Interviewer: How does a small protein grip a site that mixes an exposed strand edge, hydrophobic side chains and positive charges? Our target is a bacterial pyridoxamine 5'-phosphate oxidase family protein.

Its sequence: MDLRDYFESTEGIGVLGTADAEGKVDLAIYARPHVVDDESVALIMSDRTSHDNIAANPHAAYLFVEAGKGYKGKRLYLTRTHEETDPERIEAVRRRSRKGHDRGDAPKFLVHFKVDNVRSLVGD

The starting 66-residue minibinder: SFSFTMTLVDDDQIEITISGELTPEQAEQFEQIIIEELSKYSEDDFEKLFDALEDKLKEFAKLVNQ

Modelled complex:
Amino acid sequence: MDLRDYFESTEGIGVLGTADAEGKVDLAIYARPHVVDDESVALIMSDRTSHDNIAANPHAAYLFVEAGKGYKGKRLYLTRTHEETDPERIEAVRRRSRKGHDRGDAPKFLVHFKVDNVRSLVGD
Amino acid sequence: SFSFTMTLVDDDQIEITISGELTPEQAEQFEQIIIEELSKYSEDDFEKLFDALEDKLKEFAKLVNQ
């Protein structure tokens, strides 16, 4: 499986599950991750609960839903490795420009994850 | 009981905070709502997804809390 080809050719949206140090779960909907290589992906995260959680508890799951019928997609099991805050790096990986809602002062983070495992969305 | 809040962040993220308890059947219904609504929109349409998902989860919460 070539994860980069999959995410670049497949329309869809996902849900990132994170938890704090005590295991309290948070859900956030994210666009497709940027595939760094076959073993790692990155997400552009805001300064919100999912980012706080991943700093305290590096384990996450990304449940990706393909657009269209059939309940198709992938579950990615992830471990946070590091992050970048350089705006040029973040804009280099962003698929769409943001307009009108953020004037560039709100902090954004390019958070990198090792892909520990990949499963289908439905079934095992 | 079941409750939730949703926040659209910079048109590129939707945060969902949930609380309460669901039966296994209700948890499956919740999952189905999420998967169904996500399948209908592209990542360029987070505002539309937010509105649609909020409506569906409000209906779901009413059913659970009856």

Designer: The structures are predictions, and every binding outcome is inferred from them without measurement. I'll identify target residues as such; all others are the binder's.

Interviewer: What does p.Ser39Ala do?

Designer: It scores level with the start, which remains the current lead. This first-helix residue hydrogen-bonds to target Gly68 backbone to backbone, which alanine also does.

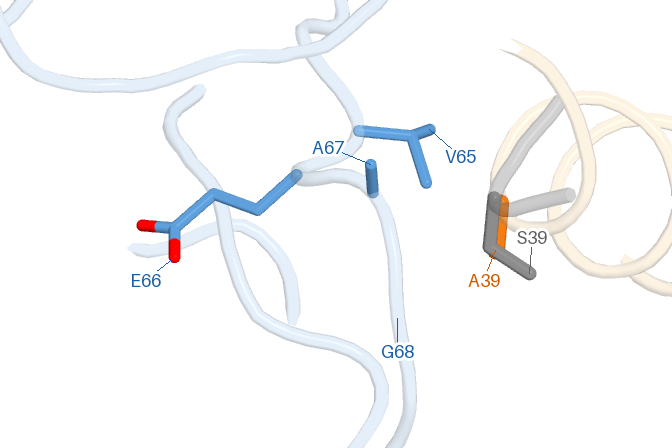
Change p.Ser39Ala near target Ala67 and Gly68, with the old side chain gray, the new orange and target residues blue. Only one of the repeated predictions is pictured each time, with dashes for its possible hydrogen bonds; the text counts only contacts that most of the models share.

Interviewer: And p.Asp11Pro + p.Gln13Glu + p.Glu43Asp + p.Phe46Leu?

Designer: That scores far below the current lead. In the second helix, Phe46 rests against target Ile13, Ile29, Tyr30 and Ala31; leucine reaches only the first. Loop residue 43 also loses its salt bridge to target Arg32. Either loss could matter.

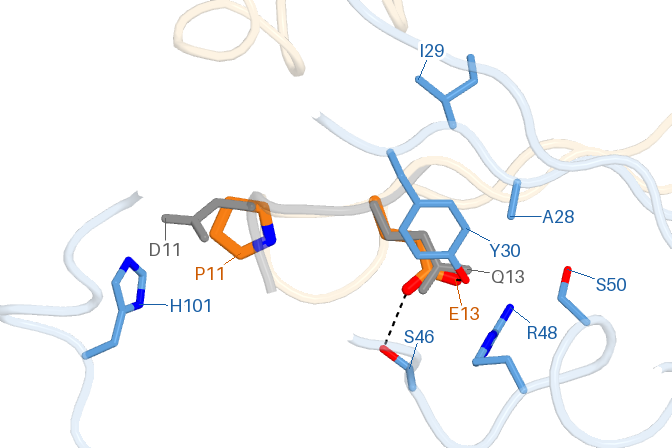
Changes p.Gln13Glu and p.Asp11Pro, with target Tyr30, Ser46 and His101.

Interviewer: What about p.Asp10Phe + p.Ile18Ala + p.Ser39Tyr + p.Phe46Tyr?

Designer: It is far inferior by the score, with no reliably predicted pose. Phenylalanine cannot replace loop residue Asp10's salt bridge to target Lys108, and Tyr46 adds a hydroxyl at a largely hydrophobic contact, but the cause is uncertain.

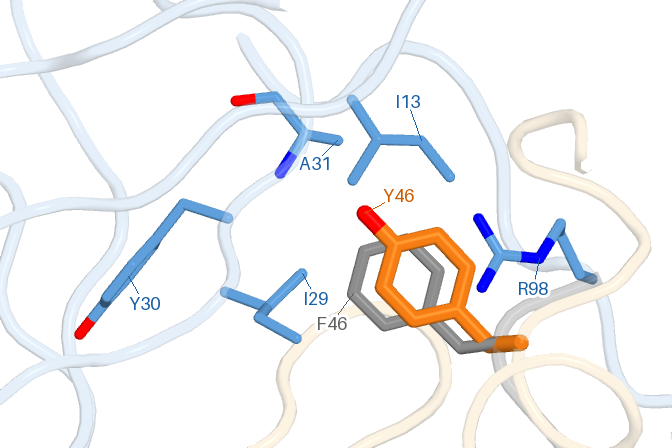
Change p.Phe46Tyr, with target Ile13, Ile29 and Tyr30.

Interviewer: How does p.Val9Asp + p.Ile18Trp + p.Leu38Ser + p.Phe46Met fare?

Designer: It scores below the current lead. On the strands, Asp9 gains salt bridges to target Arg48 and Lys108, and Trp18 adds packing. However, Ser38 in the first helix loses target Gly14 and Ile29, while Met46 keeps only target Ile29. The hydrophobic losses may outweigh the gains.

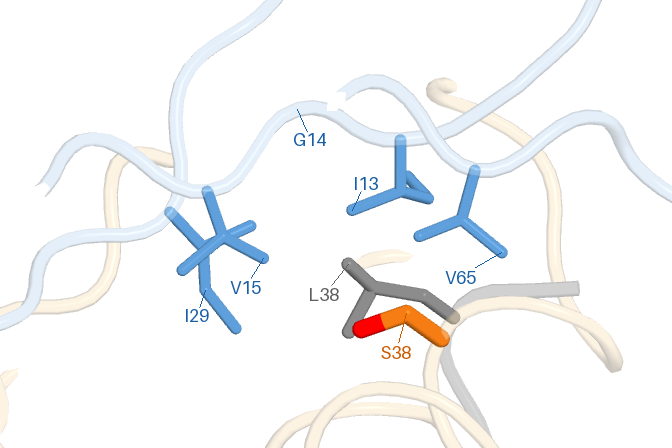
Change p.Leu38Ser, with target Ile13, Gly14, Ile29 and Val65.

Interviewer: And p.Tyr41Gln?

Designer: The score is essentially unchanged. Either side chain in this loop only grazes target Ile13, so the ring seems dispensable.

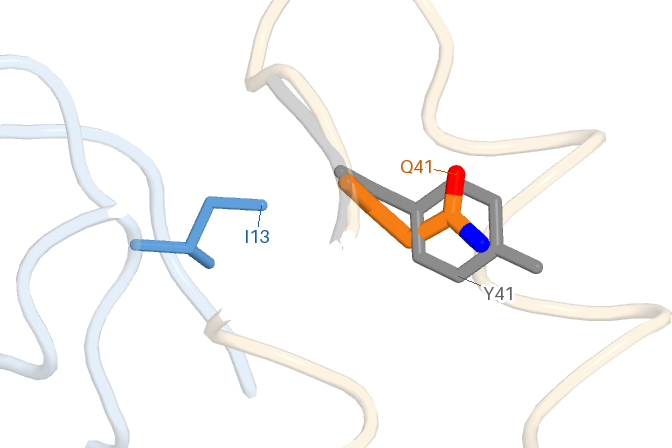
Change p.Tyr41Gln, with target Ile13.

Interviewer: What comes of p.Asp10Ser + p.Gln13Glu + p.Leu38Val + p.Ser39Ala?

Designer: It roughly ties the current lead and isn't kept. Ser10 hydrogen-bonds to target Lys108 in place of the salt bridge, and Glu13 adds a bond to target Ser46's backbone. Val38 touches less than leucine but retains target Ile13 and Val65. Gains and losses may cancel.

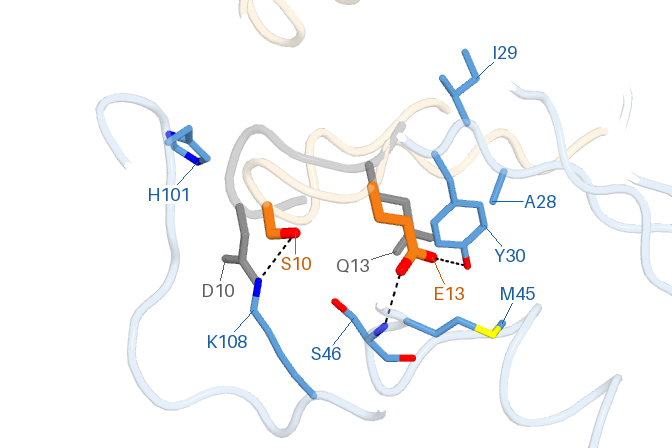
Changes p.Gln13Glu and p.Asp10Ser, with target Tyr30, Ser46 and Lys108.

Interviewer: And p.Asp10His + p.Phe30Leu + p.Ile35Leu + p.Phe46Met?

Designer: This trial scores far below the current lead. Originally, Phe30 and Ile35 in the first helix together cover target Leu27, Val65 and Tyr71. Reshaping several hydrophobic contacts may spoil the fit, but there is no dependable pose to check.

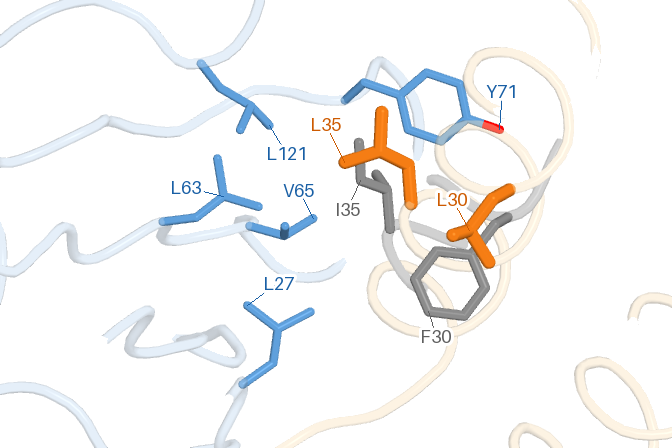
Changes p.Ile35Leu and p.Phe30Leu, with target Leu27, Val65 and Tyr71.

Interviewer: What about p.Phe46Arg alone?

Designer: By the score, it is far inferior. The ring's packing disappears, and arginine's positive charge sits near target Arg96. Lost burial and repulsion probably both contribute.

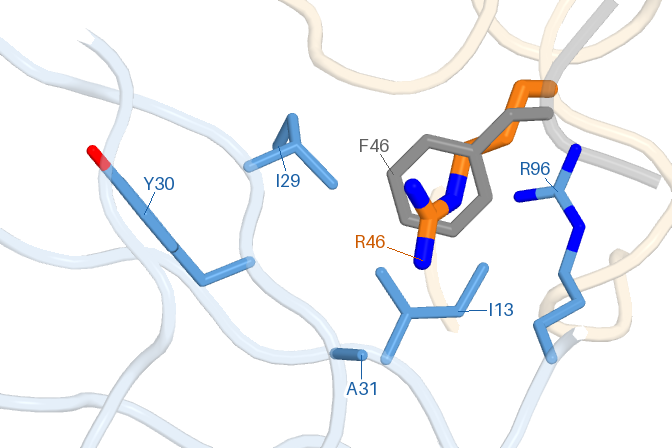
Change p.Phe46Arg, with target Ile13, Ile29 and Arg96.

Interviewer: How does p.Glu43Asp do?

Designer: It scores below the current lead. Aspartate still touches target Ala31 and pairs with target Arg32, but loses the hydrogen bond to that arginine's backbone. Being one carbon shorter, it may lack the reach.

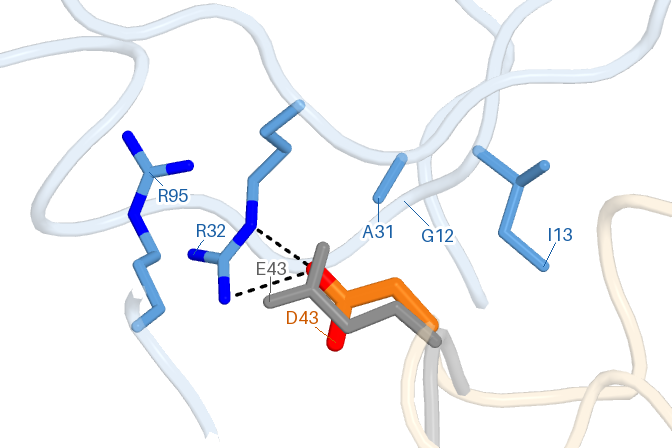
Change p.Glu43Asp, with target Ala31 and Arg32.

Interviewer: And p.Ser3Glu + p.Gln13Glu + p.Glu43Asp + p.Phe46Leu?

Designer: That is far inferior by the score, and the binder cannot be placed confidently. Ser3, on the first strand, has no stable contact to lose. I suspect the smaller side chains at 43 and 46, as in the second trial.

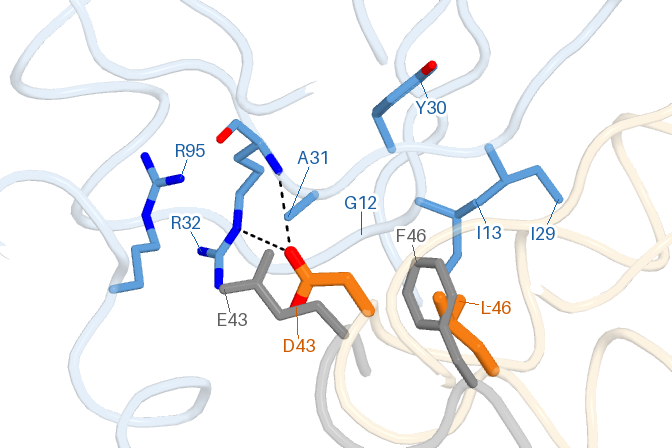
Changes p.Glu43Asp and p.Phe46Leu, with target Ile13, Ile29 and Arg32.

Interviewer: What does p.Phe46Ser do?

Designer: It scores far below the current lead. Serine makes no lasting target contact, and Asp12 loses its salt bridges to target Arg94 and Lys108. Since no charge is added, losing the ring appears enough to unsettle the interface.

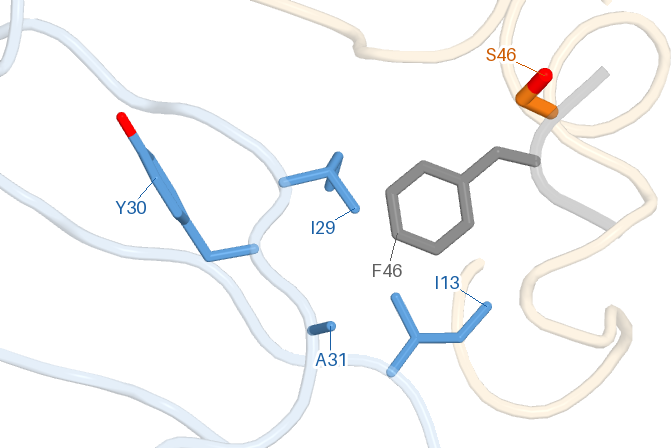
Change p.Phe46Ser, with target Ile13, Ile29 and Tyr30.

Interviewer: And p.Asp10Ser + p.Glu21Ser + p.Ser39Ala + p.Ser42Thr?

Designer: The combination is inferior by the score. In the loops, position 21 stays off the interface and Thr42 picks up target Glu11. Positions 10 and 12 both lose their salt bridges to target Lys108, a plausible cause.

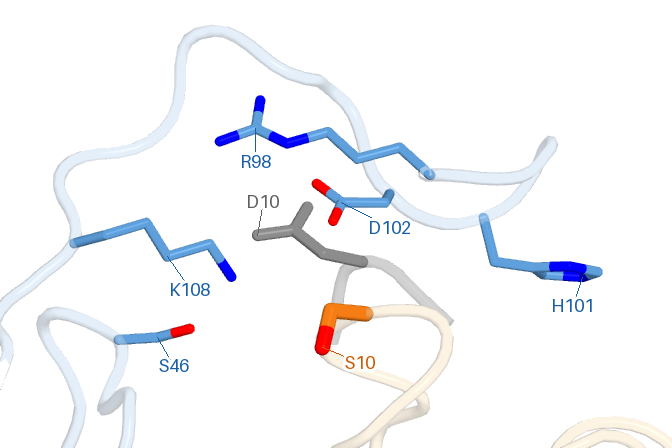
Change p.Asp10Ser, with target Asp102 and Lys108.

Interviewer: What about p.Asp10Arg + p.Phe30Ala + p.Ser39Tyr + p.Glu43Gln?

Designer: It scores far below the current lead, without a trustworthy pose. It removes acids that pair with target Lys108 and Arg32, plus the ring against target Leu27. Their effects can't be separated.

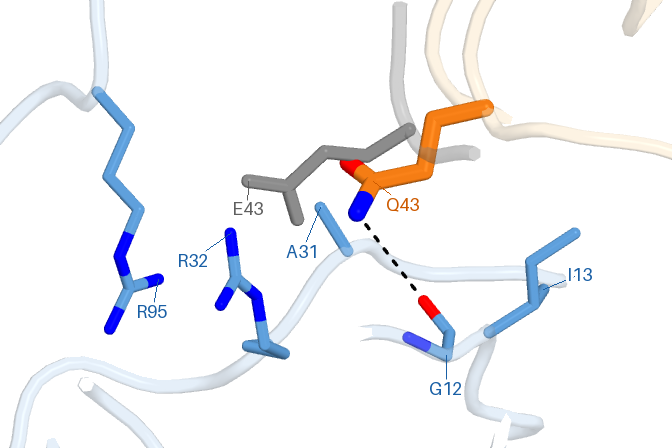
Change p.Glu43Gln, with target Ala31 and Arg32.

Interviewer: And p.Glu43Lys?

Designer: Lysine scores below glutamate. It still touches target Ala31, but the salt bridge to target Arg32 gives way to neighbouring positive charges, which presumably repel.

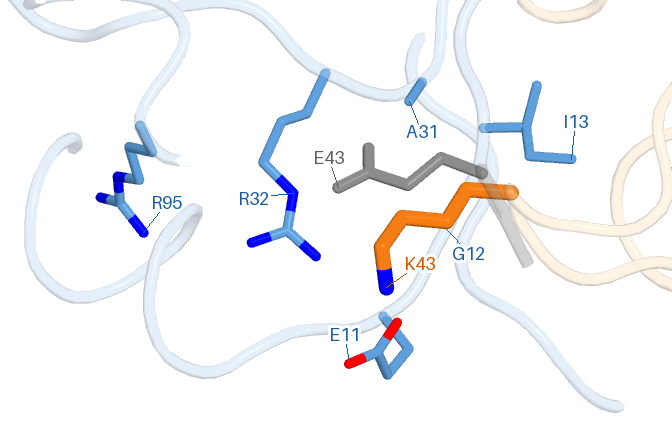
Change p.Glu43Lys, with target Ala31 and Arg32.

Interviewer: How does p.Gln13Glu fare alone?

Designer: It scores above the start and becomes the current lead. This second-strand residue keeps its hydrogen bond to target Tyr30 and adds bonds to target Ser46's side chain and backbone. A carboxylate, with two accepting oxygens, seems to suit those donors. Accompanying changes probably mask this benefit in the earlier trials.

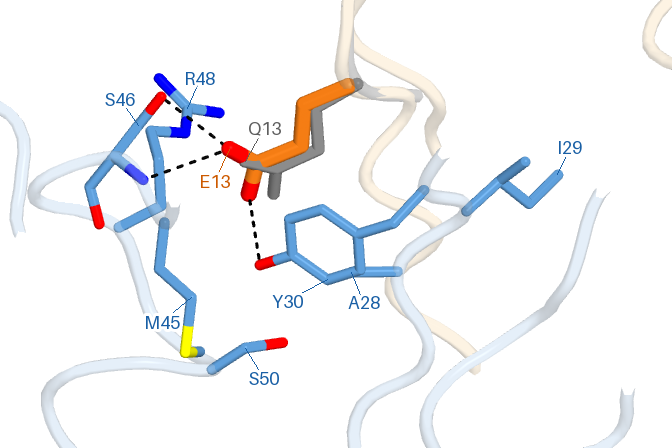
Change p.Gln13Glu, with target Tyr30 and Ser46.

Interviewer: What happens on adding p.Thr17Asp?

Designer: It scores about the same and isn't kept. On the second strand, a hydrogen bond to target Asp26 gives way to adjacent negative charges. The contacts don't explain why that is tolerated.

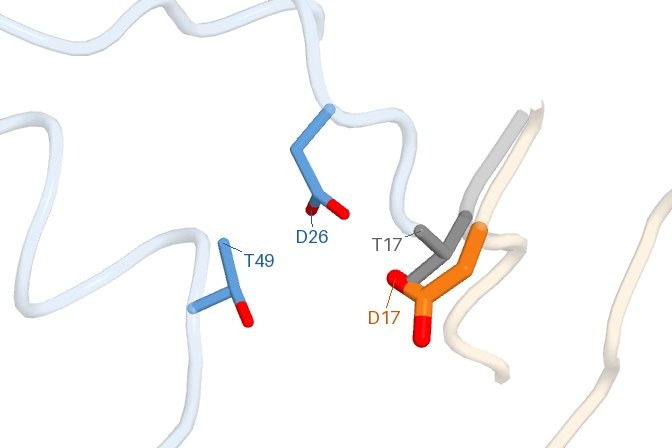
Change p.Thr17Asp, with target Asp26 and Thr49.

Interviewer: And p.Ser3Gly + p.Ile18Leu + p.Ser19Glu + p.Gln32Met?

Designer: Superior by the score, this becomes the current lead. On the second strand, Leu18 settles against target Leu27, which isoleucine only brushes. Gly3, Glu19 and the first helix's Met32 make no persistent target contact. Leucine's different branching may fit better, though no trial isolates it.

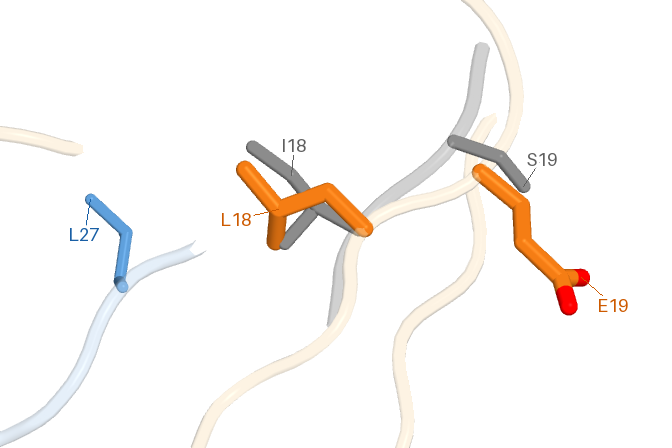
Changes p.Ile18Leu and p.Ser19Glu, with target Leu27.

Interviewer: Which design is best overall?

Designer: That one, carrying p.Ser3Gly + p.Gln13Glu + p.Ile18Leu + p.Ser19Glu + p.Gln32Met. It scores far above the start, with a confidently predicted interface.

Its sequence: SFGFTMTLVDDDEIEITLEGELTPEQAEQFEMIIIEELSKYSEDDFEKLFDALEDKLKEFAKLVNQ

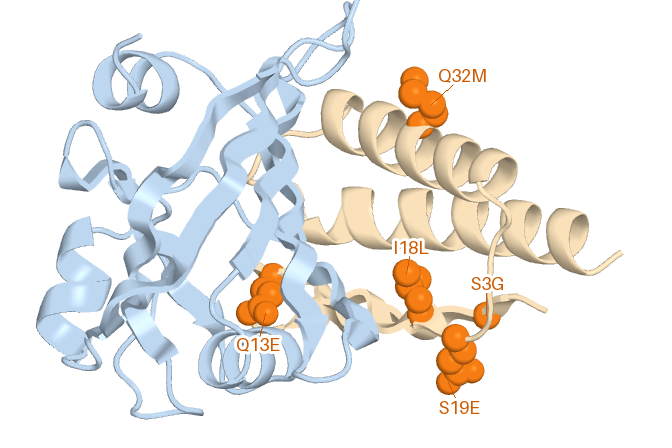
The final complex, with the target pale blue, the binder pale orange and changed side chains as orange spheres.

Interviewer: So what does this target want from a binder?

Designer: The predictions favor a strand whose backbone, at Ile14 and Ile16, pairs with target Ile29 and Leu27, surrounded by hydrophobic side chains at 18, 30, 35, 38 and 46. Acids at 10, 12, 15, 31 and 44 meet the target's positive charges, though none is tested alone.

Single changes give the clearest preferences: phenylalanine at 46 against target Ile13, Ile29 and Tyr30; glutamate at 13 for target Tyr30 and Ser46; and glutamate at 43 for target Arg32. For predicted binding, avoid small polar or charged residues at 46, and avoid shortening the acid or reversing its charge at 43.